# Mutating a nanobody against a Bacteroidota response regulator

The target, a response regulator from Bacteroidota or possibly one domain of it: MSSAIKILLADDDKEDQLILSDAFEQIGITNVVHFVDNGENALRHLEQCYVENALPQLIILDLNMPRMNGTQTLRLAKKDERFKHIPIIIYSTSLNNIEKDECIRLGAHSYIIKPLTFSEYVKSAQYFYNLCSTN

The starting nanobody: QVQLVESGGGLVRPGGSLRLSCAASGSIARFYSVGWYRQAPGKQRELVARIFSDGKKFYADSVKGRFTISRDNAKNAVYLQMNSLKPEDTAVYYCNAAEVSGSLIQYWGQGTQVTVSS

A model of the two together, with the target as the first chain:
């Protein structure tokens, strides 16, 4: 049985993608993480995963993405019967209480501020993986 | 096929310095970022430092202030200057190059041994 993607991560900032990839590599799970650079590609990937019966167990969304931002992606995923059960974490560079409250109202699992140190990125990566079931 | 070659490893006493270099087949400047990882026996590979194409740098907490990553496009190389070396810096050091074009693609060198011992 091939390894399925456990975490779908959407972030258009390539530096953030690379630092998060570095954190996942440090805990040995980069092979089960799939990165996309916008909300449309996140939803398209979810549709393909659904067809393949291989939905991810966790979605992580940055808020500020081109084409379709993280709030729009959250809204569409949580309205979709195929995807609404998947926990979605908003992973943002700054705290904005209006945005946080809206994301929670829309069904986000949590709203987390991106840390400033690599060791804290590794802790985030471990936390994200711990939210996934193990096989 | 991308090939990355590390050099500059060796044996050094605590408090000493080493300079690692990484060269690529073709131009190192083509990559969105180049970085250094290290792996001690029985541990996962960990990020040491990364330099992006715009010159921004990122360091692991354990090496901040002691290690400096730099890029020299004229010499087609990326360097890791390691000062104030400690026994816990002992590891195989790997060069990593990354491309980001819709997806993240990474390439790895074969590694160079750094040993910090009295």
């Amino acid at each position: 049985m091939s390894s399925a993607i456990k975490i779908l991560l959407a972030d258009d900032d390539k530096e953030d993608q690379l630092i998060l990839s570095d954190a996942f590599e440090q805990i040995g799970i980069t092979n089960v993480v799939h990165f996309v650079d916008n909300g449309e590609n996140a939803l398209r990937h979810l549709e393909q995963c659904y067809v393949e019966n291989a939905l991810p167990q966790l979605i992580i969304l940055d808020l500020n993405m081109p084409r379709m931002n993280g709030t729009q992606t959250l809204r569409l995923a949580k309205k979709d019967e195929r995807f609404k059960h998947i926990p979605i974490i908003i992973y943002s560079t700054s705290l904005n209480n209006i945005e946080k409250d809206e994301c929670i109202r829309l069904g986000a699992h949590s709203y987390i501020i991106k840390p400033l140190t690599f060791s804290e990125y590794v802790k985030s990566a471990q936390y994200f993986y711990n939210l996934c079931s193990t096989n | 096929q991308v090939q990355l070659v590390e050099s500059g490893g060796g044996l050094v006493r605590p408090g000493g310095s080493l300079r690692l270099s990484c060269a690529a087949s073709g131009s190192i400047a083509r990559f969105y970022s180049v970085g250094w990882y290290r792996q001690a026996p029985g541990k996962q590979r960990e990020l040491v430092a990364r330099i992006f194409s715009d010159g921004k740098k990122f360091y692991a907490d354990s090496v901040k202030g002691r290690f400096t990553i730099s890029r020299d496009n004229a010499k087609n190389a990326v360097y890791l200057q390691m000062n104030s070396l400690k026994p816990e810096d002992t590891a195989v050091y790997y060069c990593n190059a990354a491309e980001v074009s819709g997806s993240l693609i990474q390439y790895w060198g074969q590694g160079t041994q750094v040993t910090v011992s009295s």

The site on the target comprises helical residues K14, E15, Q17, L18, I19, S21, D22, E25, Q26, I27, F118 and S119, strand residues V33, H34 and F35, and loop residues N31 and T117. Numbering is sequential along each chain, not by an antibody scheme. All structures and binding effects here are computed, and none is measured.

Each step mutates the baseline, the best design so far, and is compared with it. Residues belong to the nanobody unless assigned to the target.

## Step 1: V100L

V100 lies in CDR3, and its contacts are unknown because the starting design has no reliable pose. The predicted effect of V100L on binding is detrimental. The mutant cannot be placed reliably either, so no contact explains the result. Valine stays.

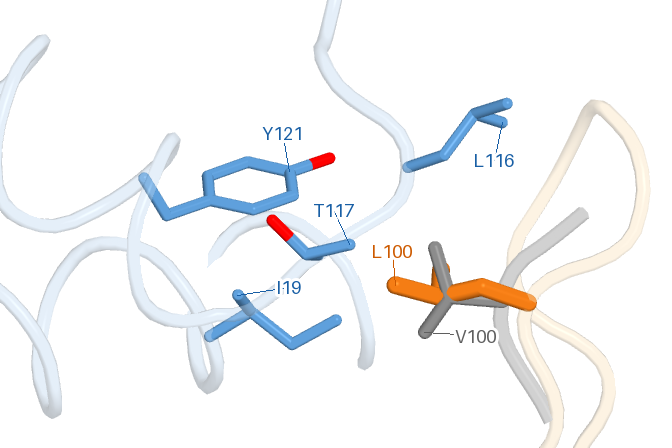
V100L near target I19, L116, T117 and Y121, with the old binder laid onto the new pose (old side chain gray, new orange, target residues blue). Only one of the repeated predictions is pictured each time, with dashes for its possible hydrogen bonds; the description keeps to bonds found in a majority of the models.

## Step 2: D54S

D54, in CDR2, likewise has no assignable partner. For D54S, the computed verdict on binding is favorable. A credible pose emerges, with serine hydrogen-bonding to target E15. A small neutral group may sit beside that carboxylate more easily than a short acidic one. D54S enters the baseline.

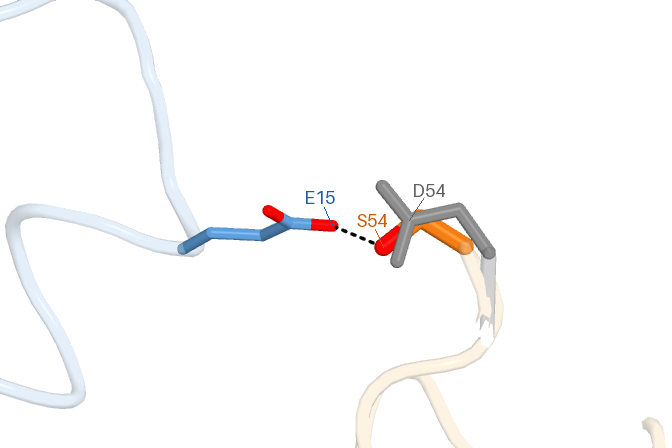
D54S beside target E15, with the old binder laid onto the new pose.

## Step 3: Y32D, S103I and Q106R

In CDR1, Y32 rests against target K14 and E15 and hydrogen-bonds to the latter's backbone. In CDR3, S103 has no lasting contact and Q106 grazes target L18. According to the model, the three mutations together likely enhance binding greatly, and all are kept.

D32 forms a salt bridge with target K14. R106 forms salt bridges with target D22 and E25 and a hydrogen bond with S21, while I103 has no lasting partner. Y37 and F52 gain packing on target E25 and I19, respectively, and R50 shifts from target L18 to D22. Complementary charge is a plausible cause, though no single mutation can be credited.

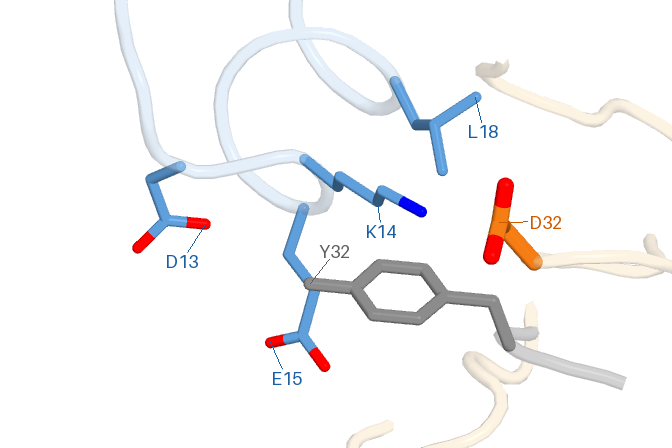
Y32D with target D13, K14, E15 and L18.

## Step 4: N96I

N96, in CDR3, has no persistent contact with the target. With N96I installed, the nanobody is expected to be an equivalent binder. Isoleucine finds no partner either, and scattered gains and losses elsewhere apparently cancel. Asparagine is retained.

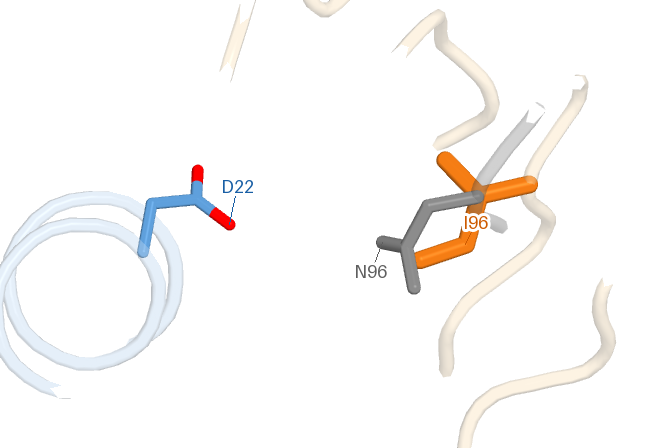
N96I with target D22.

## Step 5: R106L

R106 pairs with target D22 and E25 and hydrogen-bonds to S21. With R106L, modelled binding deteriorates relative to the baseline. Leucine only brushes target S21 and T30, and L104 loses its packing on target S21. The shorter, uncharged side chain probably fails because nothing replaces arginine's hold on the two acids. Arginine stays.

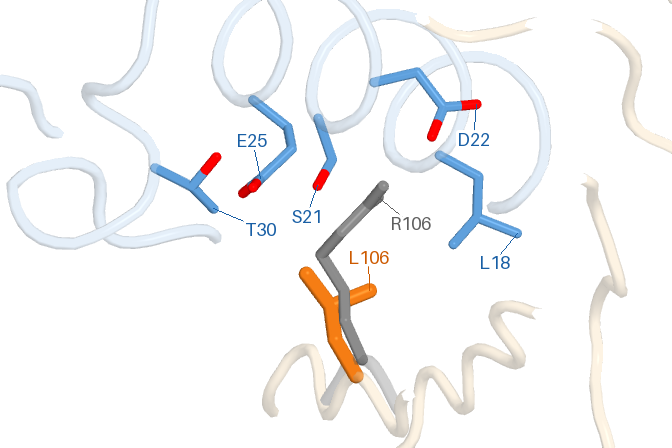
R106L with target L18, S21, D22, E25 and T30.

## Step 6: F52L and R106W

F52, in CDR2, lies against target E15, L18 and I19, while R106 engages target S21, D22 and E25. Under F52L and R106W, predicted affinity holds steady.

L52 keeps target E15 and L18 but loses I19. Tryptophan forms no salt bridges, yet covers all three of arginine's partners, so broad packing may substitute for charge. The two mutations could also offset each other. Neither is adopted.

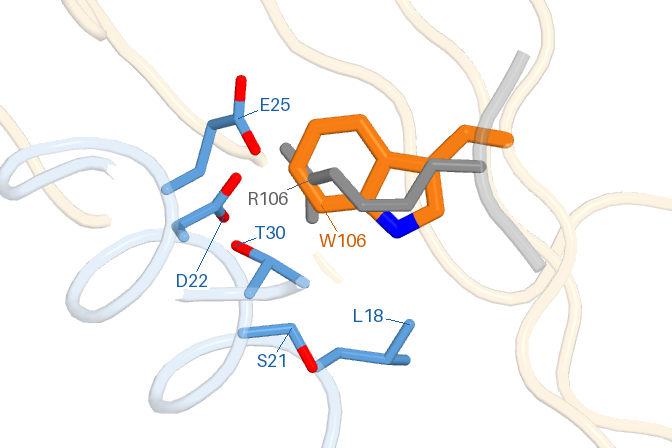
R106W with target L18, S21, D22, E25 and T30.

## Step 7: V100T

V100 now touches target K14 and L18, and its backbone hydrogen-bonds to that lysine. The computed effect of V100T on binding is detrimental. Threonine keeps only the contact with target L18. It resembles valine in shape but trades a methyl for a hydroxyl, which suggests that this position prefers a nonpolar group. Valine remains.

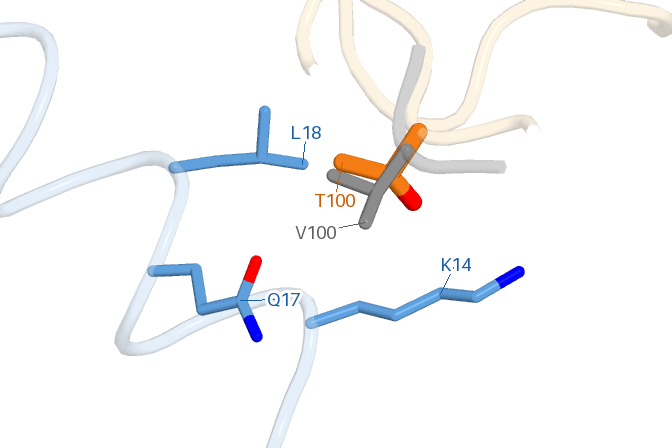
V100T with target K14, Q17 and L18.

## Step 8: R50E

R50, in CDR2, lies against target D22 and forms a salt bridge with it. Looking at R50E, the predicted verdict is unfavorable. Glutamate puts a negative charge close to the same aspartate, presumably turning attraction into repulsion. The baseline keeps arginine.

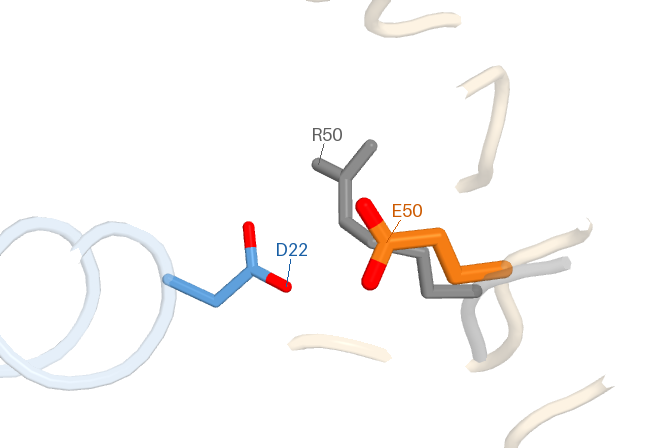
R50E with target D22.

## Step 9: F52W

The ring of F52 covers target E15, L18 and I19. From what the model says, F52W likely diminishes binding. Tryptophan touches the same three residues, so the contacts do not explain the loss, although the larger ring may fit less comfortably. Phenylalanine stays.

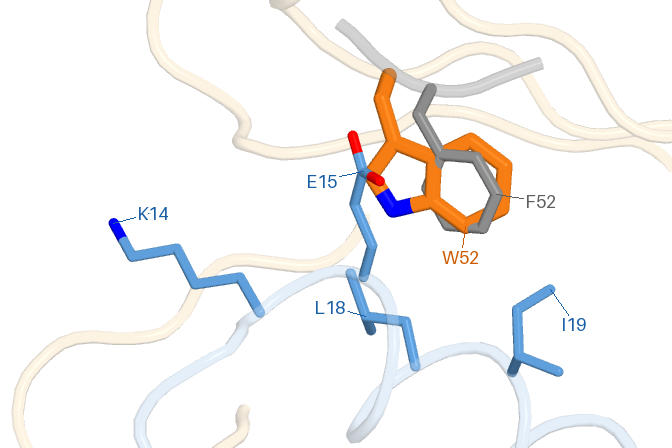
F52W with target K14, E15, L18 and I19.

## Step 10: S54G

S54 hydrogen-bonds to target E15. With S54G in place, the nanobody is predicted to bind about as well as before. Glycine makes no lasting contact, so the serine's bond seems to contribute little, and step 2 may have owed more to removing aspartate. The baseline is unchanged.

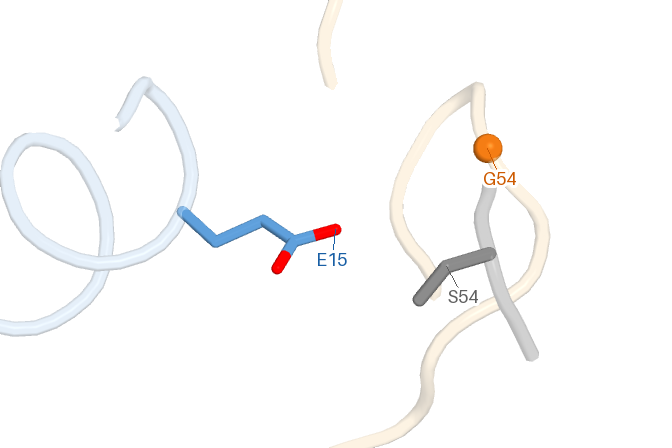
S54G with target E15.

## Step 11: D32I

D32 forms a salt bridge with target K14. With D32I, computed binding falls below the baseline. Isoleucine packs against target K14 and E15 but cannot pair with a charge. K56 gains a salt bridge to target D16, while V100 loses its backbone bond to target K14, among other shifts. An acid appears to suit this position better than nonpolar packing, and D32 is kept.

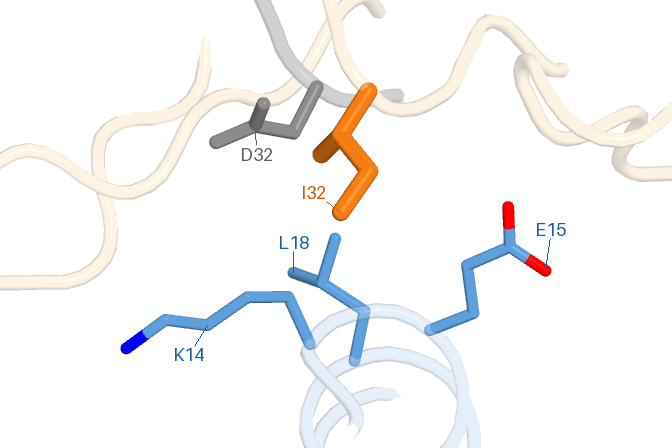
D32I with target K14, E15 and L18.

## Step 12: F52E

F52 spans target E15 and the nonpolar pair L18 and I19. Under F52E, predicted affinity goes down sharply. Glutamate loses both nonpolar partners and brings its charge close to target E15. Lost hydrophobic packing and added repulsion probably compound each other, even though R50 gains contact with target L18. The mutation is discarded.

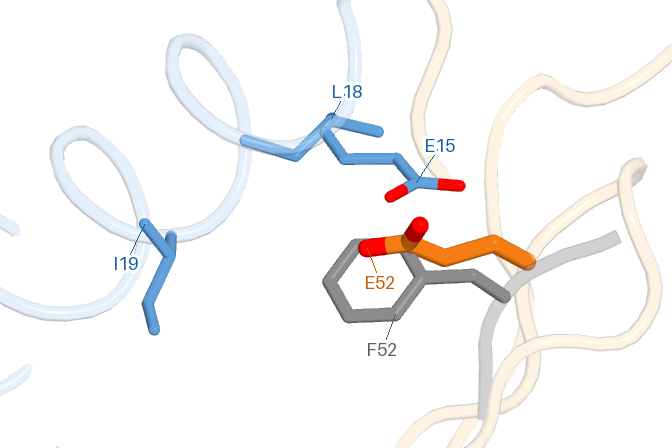
F52E with target E15, L18 and I19.

## Step 13: L104R

L104, in CDR3, nestles against target Q17, L18, S21 and F35. The modelled effect of L104R on binding is detrimental. Arginine keeps three of these partners, loses target Q17 and gains no salt bridge. An unpaired charge is likely costly on this partly hydrophobic surface. Leucine remains.

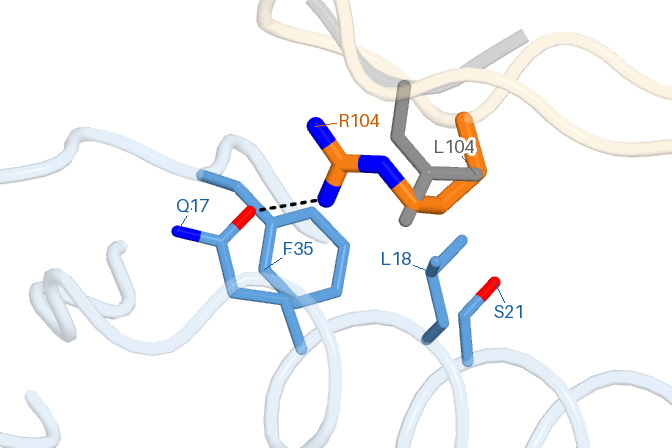
L104R with target Q17, L18, S21 and F35.

## Step 14: S54E

The hydroxyl of S54 bonds to target E15. For S54E, the predicted verdict on binding is neutral. Glutamate scarcely meets target E15, and W108 loses its packing on target E25. Negative charge alone therefore seems not to explain the earlier result with aspartate. The longer glutamate may be able to turn away. Serine stays.

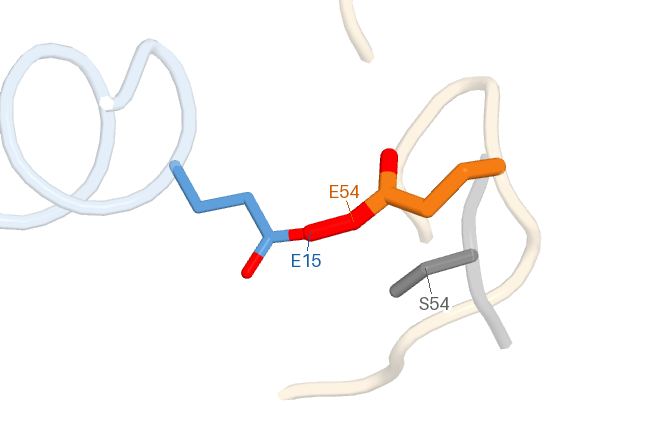
S54E with target E15.

## Step 15: V100L

V100 contacts target K14 and L18, with a backbone hydrogen bond to the lysine. The model indicates that V100L likely enhances binding, and it joins the baseline.

Leucine gives up target K14 and packs against Q17, L18 and F35, while L104 loses contact with target S21. The extra nonpolar reach probably fills this patch better. The same mutation fared worse in step 1, when there was no reliable pose, so its value evidently depends on the rest of the design.

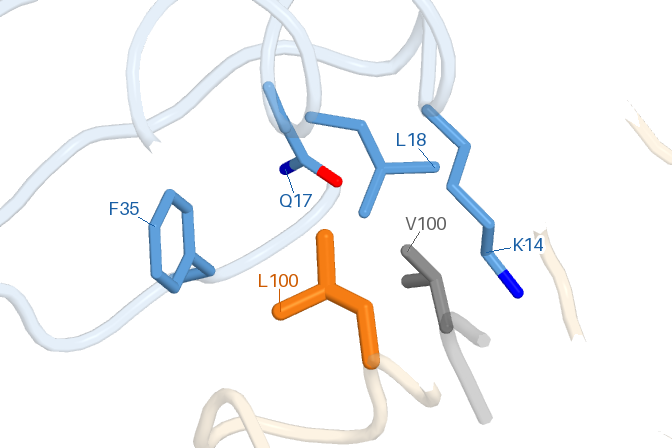
V100L with target K14, Q17, L18 and F35.

## Step 16: F58Y and L100W

F58, in CDR2, rests on target I19, F118 and Y121, and L100 on target Q17, L18 and F35. With F58Y and L100W installed, the nanobody is expected to be an inferior binder.

Y58 keeps the same partners. W100 leaves target L18 and spreads over K14, Q17, F35 and D37, while K56 loses its salt bridge to target E15. Tryptophan may be too bulky, but the tyrosine could also be responsible. Both are dropped.

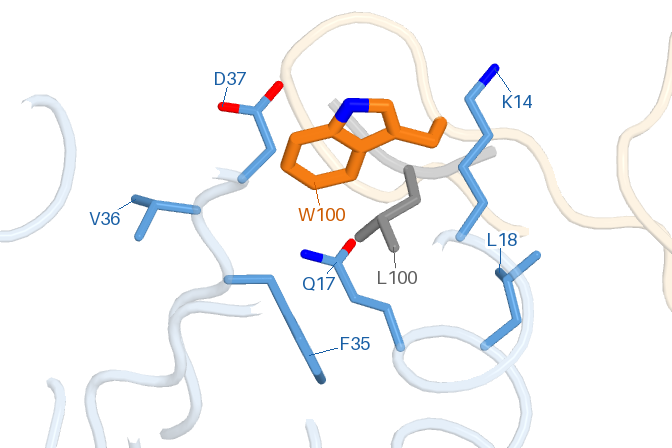
L100W with target K14, Q17, L18, F35, V36 and D37.

## Step 17: F58L and G102W

F58 touches target I19, F118 and Y121. G102, in CDR3, makes a backbone-to-backbone hydrogen bond with target F35. With F58L and G102W, predicted binding improves over the baseline, and both carry forward.

L58 keeps target I19 and F118 but releases Y121. W102 preserves the backbone bond and adds packing on target H34, and L104 gains contact with target F35. K56, D61 and R106 each lose a polar interaction. Better nonpolar fit may outweigh those losses, but this step cannot separate the two mutations.

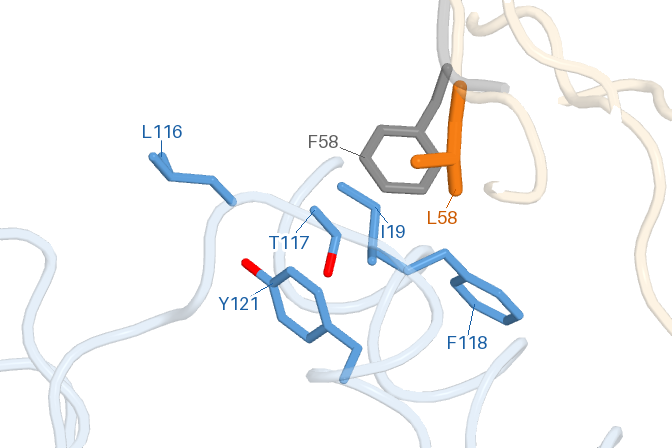
F58L with target I19, L116, T117, F118 and Y121.

## Step 18: W102G

W102 lies against target H34 and bonds through its backbone to target F35. Under W102G, computed affinity holds steady, so the baseline keeps tryptophan.

Glycine loses target H34 but retains the backbone bond. L104 moves from target F35 to S21, and R106 regains a hydrogen bond to that serine. This reversion leaves F58L as the only change from step 17, pointing to leucine as the likelier source of that gain. The contacts do not show why it suits the position better.

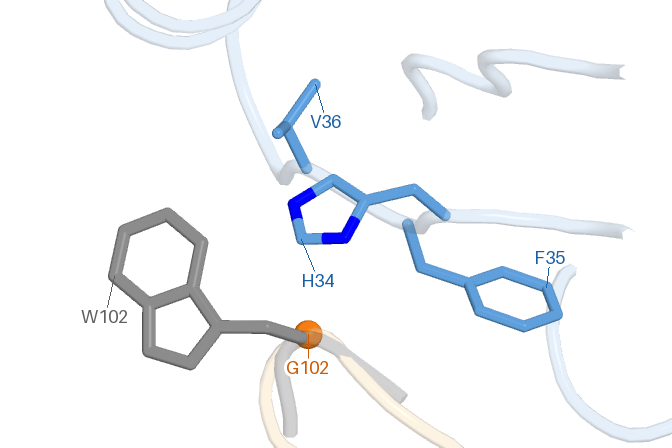
W102G with target H34, F35 and V36.

## The resulting design

The best design is the one from step 17: QVQLVESGGGLVRPGGSLRLSCAASGSIARFDSVGWYRQAPGKQRELVARIFSSGKKLYADSVKGRFTISRDNAKNAVYLQMNSLKPEDTAVYYCNAAELSWILIRYWGQGTQVTVSS

It carries Y32D, D54S, F58L, V100L, G102W, S103I and Q106R. Its modelled interface is well defined, and it is predicted to bind far better than the starting nanobody.

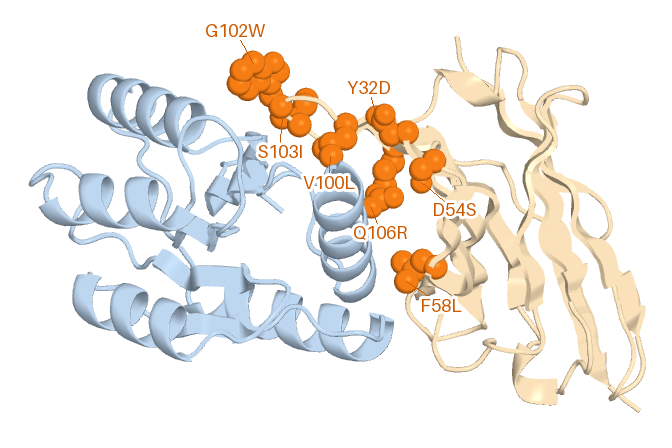
The whole final complex, with the target pale blue, the binder pale orange and side chains that differ from the start as orange spheres.

## What this target wants from a binder

The predictions favor complementary charges along the target's helix: aspartate at binder position 32 for target K14, arginine at 50 for target D22, and arginine at 106 for target D22 and E25. Tryptophan may also serve at 106, though it was tried only alongside F52L.

They also favor nonpolar side chains of moderate size. F52 covers target E15, L18 and I19, L58 meets target I19 and F118, L100 fits against target Q17, L18 and F35, and L104 adds to the packing on target F35. Position 102 bonds to target F35 through its backbone, with either glycine or tryptophan. Position 54 accepts serine, glycine or glutamate, and 96 accepts asparagine or isoleucine. Framework residues Y37, E46, L47, D61 and W108 extend the interface across target D22, E25, Q26, F118 and S119, but their preferences are untested.

The predictions disfavor glutamate at 50 and especially at 52, aspartate at 54, isoleucine at 32, leucine at 106, threonine at 100 and arginine at 104. Extra bulk also warrants caution: tryptophan is predicted to weaken binding at 52, and at 100 when combined with F58Y.